Q: An exposed leucine sits on a strand of this target, in a site otherwise rich in charged residues. The protein is bacterial ribosome-binding factor A, and the binder is a helical minibinder of 72 residues.

The target sequence is: MEPIYIEPDGENNNSSRQDKVSEQLRRIAADFLEMESNKKSLITVTRATVSKDLKGSTIFITVLPENYENSALGFAKRNAGEFRDYVKSKIKLRVLPFFSFEIDKGEKIRQKIDEMKTS

The starting binder is: HLTEAEQEAEDARELKELEKLVERLMKKFKNPQVRRILRQHLRAARANPRFAASSRRMLERNEDKLAEIAAQ

Computed backbone of the complex, before any changes:
Amino acid sequence: MEPIYIEPDGENNNSSRQDKVSEQLRRIAADFLEMESNKKSLITVTRATVSKDLKGSTIFITVLPENYENSALGFAKRNAGEFRDYVKSKIKLRVLPFFSFEIDKGEKIRQKIDEMKTS
Amino acid sequence: HLTEAEQEAEDARELKELEKLVERLMKKFKNPQVRRILRQHLRAARANPRFAASSRRMLERNEDKLAEIAAQ
Repeated sequence: MEPIYIEPDGENNNSSRQDKVSEQLRRIAADFLEMESNKKSLITVTRATVSKDLKGSTIFITVLPENYENSALGFAKRNAGEFRDYVKSKIKLRVLPFFSFEIDKGEKIRQKIDEMKTS
Repeated sequence: HLTEAEQEAEDARELKELEKLVERLMKKFKNPQVRRILRQHLRAARANPRFAASSRRMLERNEDKLAEIAAQ
């Protein structure tokens, strides 16, 4: 009998399962946002996180050109229901996490540092 | 089914292909924002080679969009 076999991936494998789910969500989110994005901007999913209990997930993006950031976030948030349906069609999770979309501020800082080093 | 070692080798091959693609695109595009996204993809893939294949496909599929943005 699995002790509390309630959808655990095994306590010893939590980080590996979180990493696998996070990578799948990153890829799925990237495909979704590319299909739905407009011609004038490019939305890149840089990473996804999923909480340890798999109930929450944040999709981090960057937007090119930067002046489209607010528009891109609004688009993603308005289409969160369609995104949830898309995730259902692509991976088999017993319970889907709730999704949030955010600009990847860490990546923006890293880009600024790179510009200081070179150009 | 790829073994873990075979997957790592495939990721390493994809990273080298991504490096070649980014080098070509950096020569083609001088627009600062386009160059930023190119560095972003390369940095991410160097930190985690499992990202390389998706980055390469994404940049290849969107080269025309990059050109349009660079022309602005």

How do they meet?

A: The binder's second and third helices cover that leucine, target Leu64, and nearby Leu42, while polar side chains reach the surrounding charges. All structures and binding outcomes here are computational estimates, and none has been measured.

Q: In the first round, would changing binder Pro32 to Lys help or hurt the interaction?

A: Neither, really, by prediction. This proline in helix 2 has no lasting target contact, and lysine only grazes target Glu115. The starting design remains the current lead.

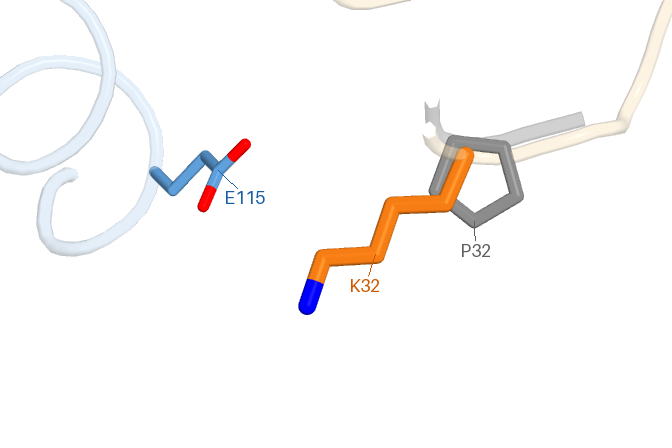
Binder Pro32 to Lys near target Glu115, with the old side chain gray, the new one orange and target residues blue. In every panel, a dashed line is a polar contact in that particular model; the description keeps to bonds found in a majority of the models.

Q: Do Arg36 to Leu and Lys65 to Pro give the binder better affinity than the current lead?

A: No, far poorer predicted affinity. Arg36 forms salt bridges with target Glu66 and Glu115, and Lys65 hydrogen-bonds to the target backbone at Asn38 and Ser41. The variant cannot be placed reliably. Leucine removes a charge and proline may distort helix 3, but their effects cannot be separated.

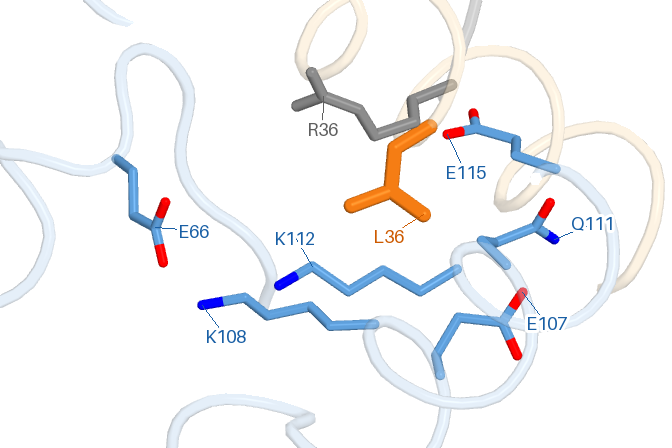
Binder Arg36 to Leu, with target residues including Glu66, Gln111 and Glu115.

Q: Could binder Arg61 to Tyr with Glu68 to Gln weaken the interaction?

A: Yes, it is expected to weaken greatly, with no dependable bound arrangement. In helix 3, Arg61 pairs with target Glu34, while Glu68 just brushes target Lys39. Losing the salt bridge is a plausible cause, though neither change is tested alone.

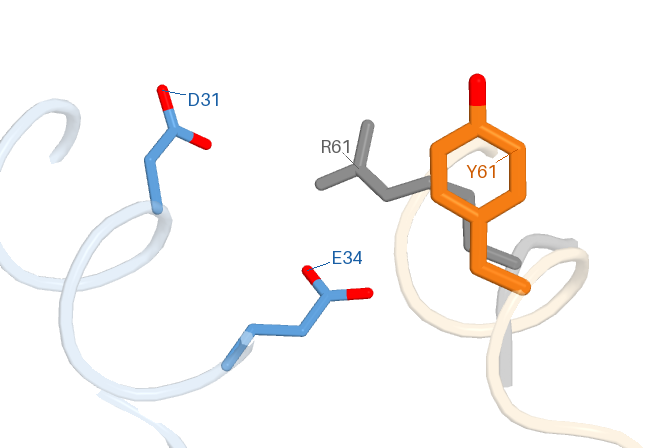
Binder Arg61 to Tyr beside target Asp31 and Glu34.

Q: Would binder His41 to Asn with Lys65 to Ser help or hurt?

A: Hurt, and badly, in the prediction. His41 in helix 2 hardly reaches target Thr44, whereas Lys65 lies along target Lys39, Ser41 and Leu42. No trustworthy complex emerges to show which change is responsible, and both are dropped.

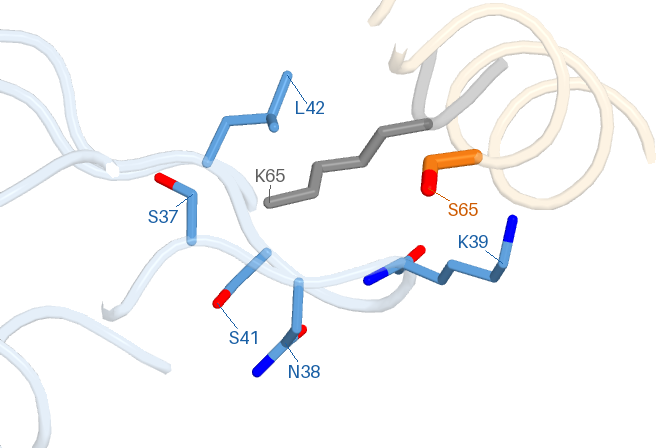
Binder Lys65 to Ser, with target Ser37, Asn38, Lys39, Ser41 and Leu42.

Q: Does the binder gain affinity from Gln33 to Ile and Ile69 to Trp?

A: No, computed affinity is much poorer, and the binder's placement becomes uncertain. Both original residues rest against target Leu64 and Pro65, and Gln33 hydrogen-bonds to the backbone of target Glu66. Tryptophan may be too bulky, or isoleucine may fit this edge poorly.

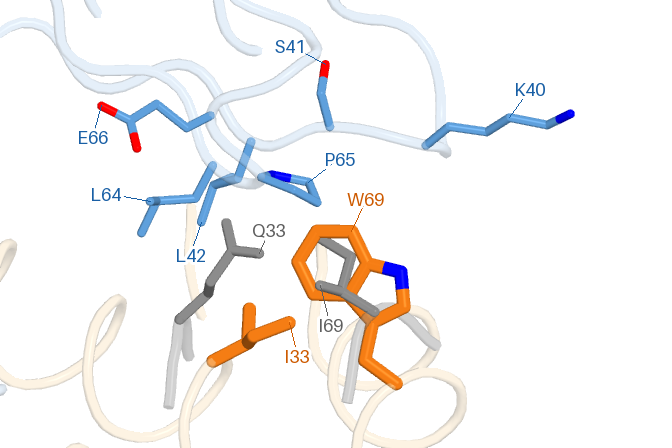
Binder Ile69 to Trp and Gln33 to Ile, with target residues including Leu42, Leu64, Pro65 and Glu66.

Q: Could binder Ile37 to Asn weaken the interaction?

A: Unlikely; it is predicted to strengthen it. Either side chain meets target Leu64 from helix 2. Meanwhile binder Gln33 loses touch with that leucine, and binder Arg36 loses its bridge to target Glu66. These contacts do not explain the gain, but the Asn37 design becomes the current lead.

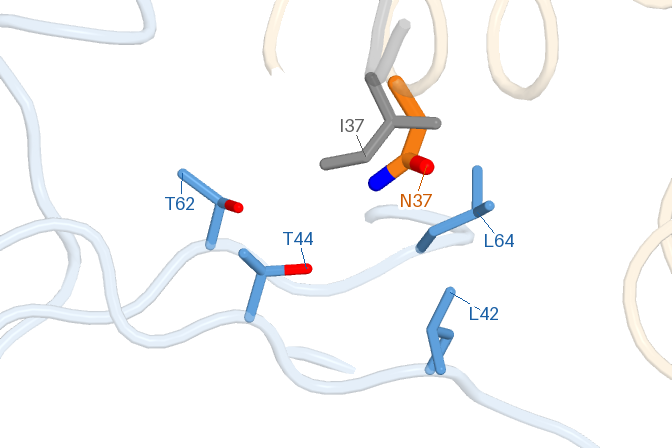
Binder Ile37 to Asn among target Leu42, Thr44, Thr62 and Leu64.

Q: Would adding Gln33 to Glu and Phe51 to Arg to that binder help or hurt?

A: Help, according to the predictions, and both carry forward. Glu33 keeps the contacts with target Pro65 and the Glu66 backbone, despite Glu66's matching charge. In helix 3, Phe51 lies against target Glu23 and Arg26; arginine stays against Arg26, also a like charge, and hydrogen-bonds to the backbone of target Thr46. That bond may contribute, but the gain belongs to the pair.

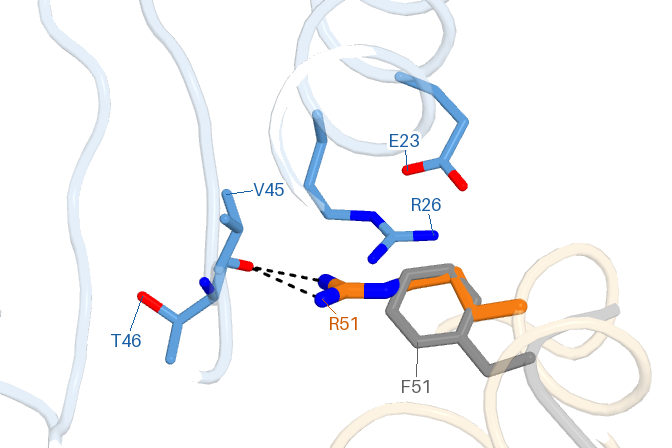
Binder Phe51 to Arg, with target Glu23, Arg26, Val45 and Thr46.

Q: Do binder Arg36 to Glu and Gln72 to Tyr improve on the current lead's affinity?

A: No, modelled affinity is poorer. Position 36 still touches target Gln111, but trades its bridge with target Glu115 for a negative charge near target Glu107 and Asp114. The terminal residue 72 goes from faint contact to nothing steady, so repulsion at 36 seems the likelier cause.

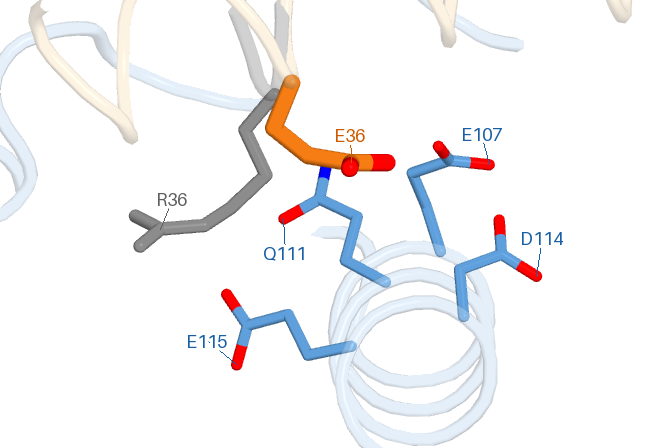
Binder Arg36 to Glu, with target Glu107, Gln111, Asp114 and Glu115.

Q: Could binder Glu33 to Arg weaken the interaction?

A: Yes, a large loss is predicted. Glu33 sits near target Glu66, so a positive charge looks attractive, yet the variant finds no convincing binding position. Perhaps the longer arginine cannot fit against target Pro65 and the Glu66 backbone. Glu33 stays.

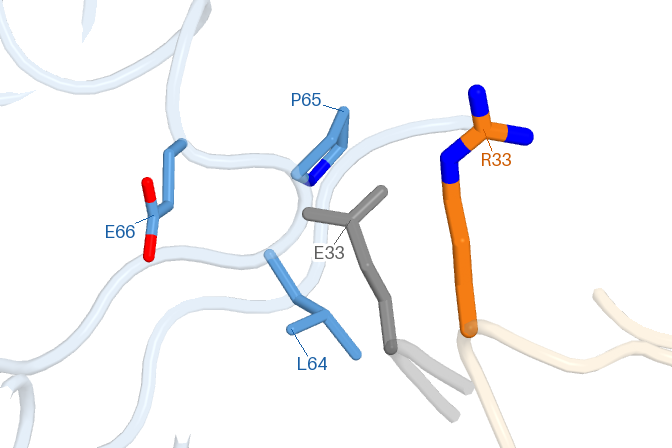
Binder Glu33 to Arg beside target Leu64, Pro65 and Glu66.

Q: Would binder Val34 to Leu help or hurt?

A: Neither, as modelled. Valine in helix 2 only skims target Leu64, and leucine settles against it. The fuller hydrophobic contact brings no clear advantage, so valine is kept.

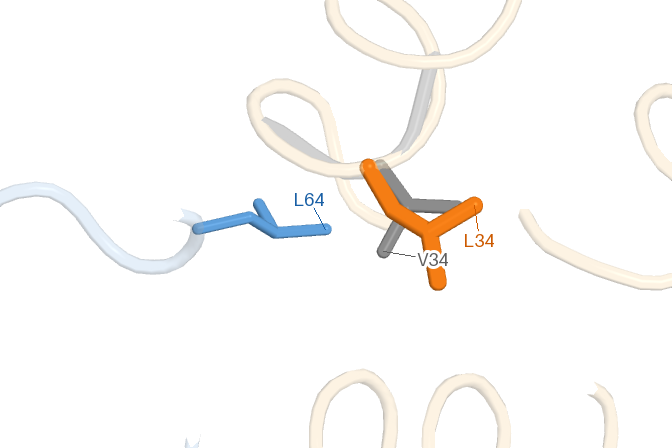
Binder Val34 to Leu next to target Leu64.

Q: Do Glu33 to Ser and Arg51 to Gln give the binder better affinity?

A: No, predicted affinity is about equal. Ser33 gives up target Pro65 and Glu66 and scarcely reaches target Leu64. Gln51 stays against target Arg26, without the like charge, and hydrogen-bonds to target Glu23 instead of Thr46. Binder Arg36 also sits less snugly on target Glu115. Gains and losses may cancel, and the current lead stands.

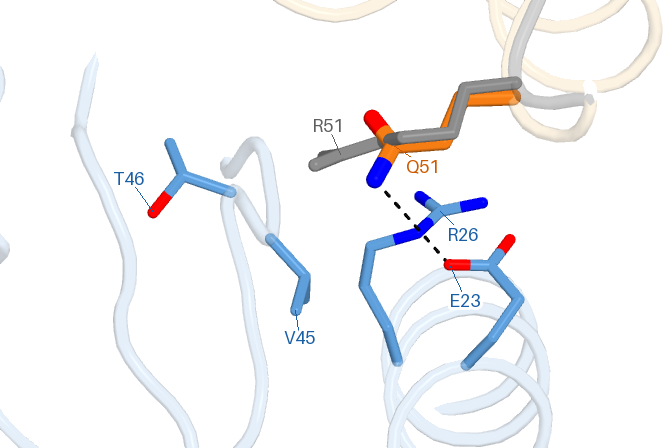
Binder Arg51 to Gln, with target Glu23, Arg26, Val45 and Thr46.

Q: Could binder Gln72 to Asp weaken the interaction?

A: Unlikely; it is expected to stay similar. The terminal glutamine only brushes target Lys40 and Pro65, and aspartate makes no persistent contact, suggesting that this end contributes little. The change is set aside.

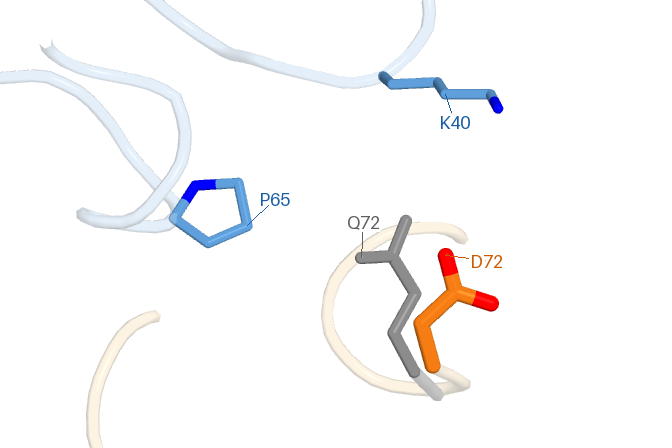
Binder Gln72 to Asp near target Lys40 and Pro65.

Q: Would binder Asn37 to Phe with Arg51 to Trp help or hurt?

A: Hurt, by prediction. In the current lead, Asn37 hydrogen-bonds to target Thr44, and Arg51 to the backbone of target Thr46. Both bonds vanish, leaving Phe37 against target Leu42 and Leu64, and Trp51 against target Arg26. Among other shifts, binder His41 gains a bond to target Thr44 and binder Ser54 loses one to target Arg26. The aromatic surface apparently fails to repay the lost polar contacts.

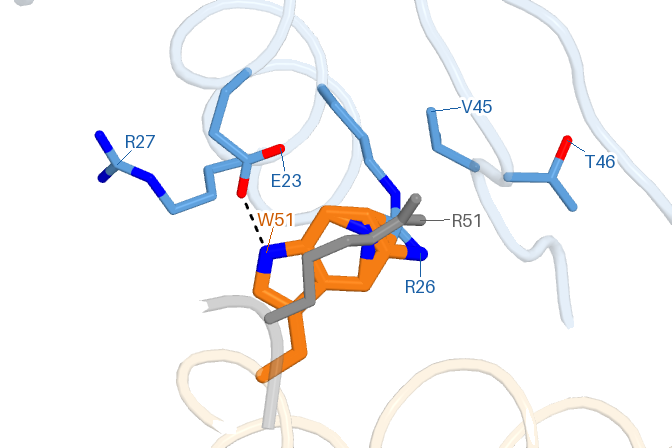
Binder Arg51 to Trp, with target residues including Glu23, Arg26, Arg27 and Thr46.

Q: Do binder Ser54 to His and Met58 to Phe give better affinity than the current lead?

A: Yes, better computed affinity, and both helix 3 changes are kept. Ser54 hydrogen-bonds to target Arg26; histidine instead leans on target Arg27 and bonds to target Asp31. Phe58 retains methionine's contact with target Leu42 and extends to target Glu34. Binder Leu66 now meets Leu42 too, though binder Arg36 eases off target Glu115. The rings probably fill this region better, but neither earns the credit alone.

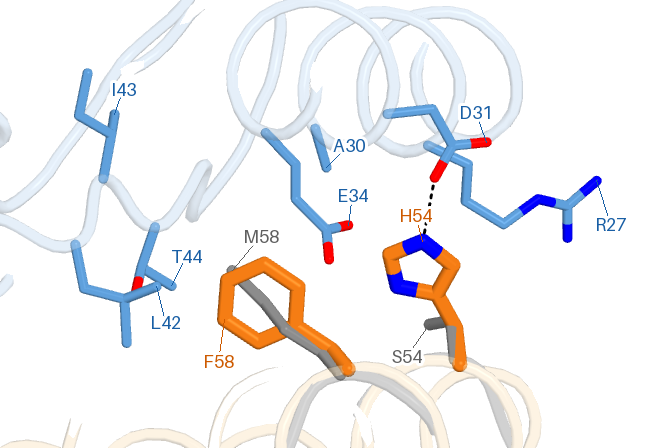
Binder Met58 to Phe and Ser54 to His, with target residues including Arg27, Asp31, Glu34 and Leu42.

Q: Could Asn37 to Ile and Arg51 to Phe, restoring the binder's original residues, weaken the interaction?

A: Yes, the predicted weakening is large. Ile37 still meets target Leu64 but cannot bond to target Thr44. Phe51 rests on target Arg26 and Arg27, giving up the Thr46 bond and the salt bridge that Arg51 now makes with target Glu23. New contacts elsewhere, including binder His41 with Thr44, do not compensate. This round again suggests that polar side chains suit these positions.

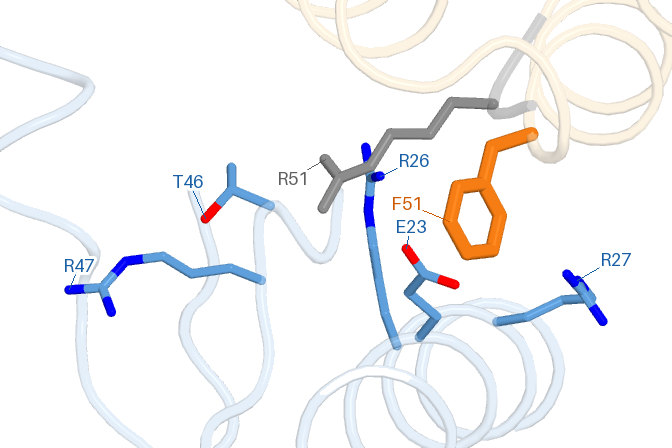
Binder Arg51 to Phe, with target Glu23, Arg26, Arg27, Thr46 and Arg47.

Q: Would binder Asn62 to Gln with Glu68 to Val help or hurt?

A: Neither, really, in the model. In helix 3, Gln62 preserves the hydrogen bond to target Glu34 and the contact with target Leu42, while fitting closer to Glu34. Residue 68 only grazes target Lys39 either way. A few other contacts shift, and neither change is kept.

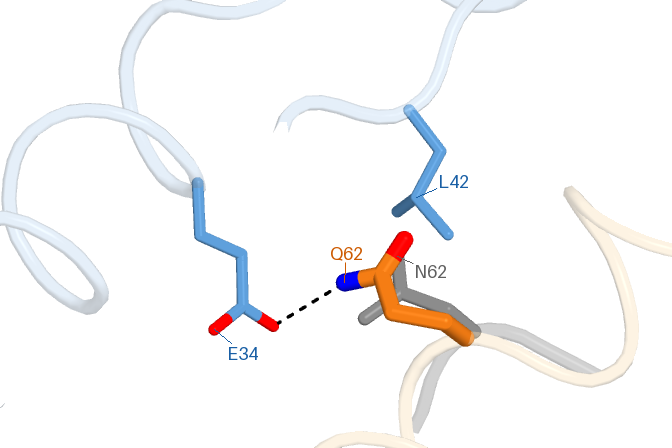
Binder Asn62 to Gln beside target Glu34 and Leu42.

Q: Does Lys65 to Thr give the binder better affinity?

A: No, about equal affinity is predicted. Lysine hydrogen-bonds to target Ser37 and the backbone of Asn38 and Ser41, whereas threonine merely skims target Lys39 and Ser41. The contacts do not explain why that loss is tolerated. Lysine stays.

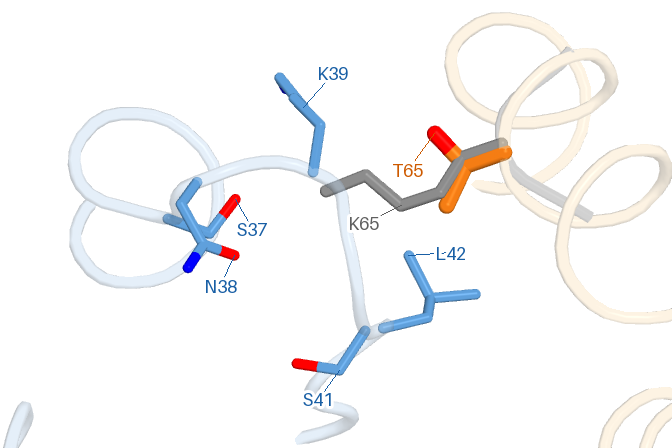
Binder Lys65 to Thr, with target Ser37, Asn38, Lys39, Ser41 and Leu42.

Q: Which design is best overall?

A: The one carrying Gln33 to Glu, Ile37 to Asn, Phe51 to Arg, Ser54 to His and Met58 to Phe. It is predicted to bind far better than the start, with a confidently modelled interface.

Its sequence is: HLTEAEQEAEDARELKELEKLVERLMKKFKNPEVRRNLRQHLRAARANPRRAAHSRRFLERNEDKLAEIAAQ

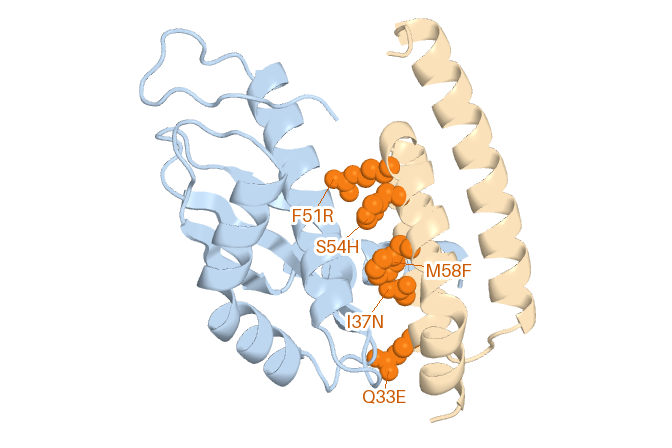
The whole final complex, with the target pale blue, the binder pale orange and side chains that differ from the start as orange spheres.

Q: What does this target want from a binder?

A: The predictions favor hydrophobic cover for target Leu42 and Leu64, from binder Val34, Phe58, Leu66 and Ile69, with polar partners close by. Binder Asn37 and Gln40 bond to the target's strand threonines, and a long polar residue at 51 and histidine at 54 engage its helix from Glu23 to Asp31. Binder arginines at 36, 43 and 61 pair with target acids. Binder positions 32 and 72 appear permissive, and 65 accepts threonine.

The predictions disfavor arginine at binder position 33, where glutamate or serine can serve. On evidence from paired changes, they also argue against making 37 and 51 hydrophobic, replacing the arginine at 36 or 61, or introducing proline at 65 or tryptophan at 69.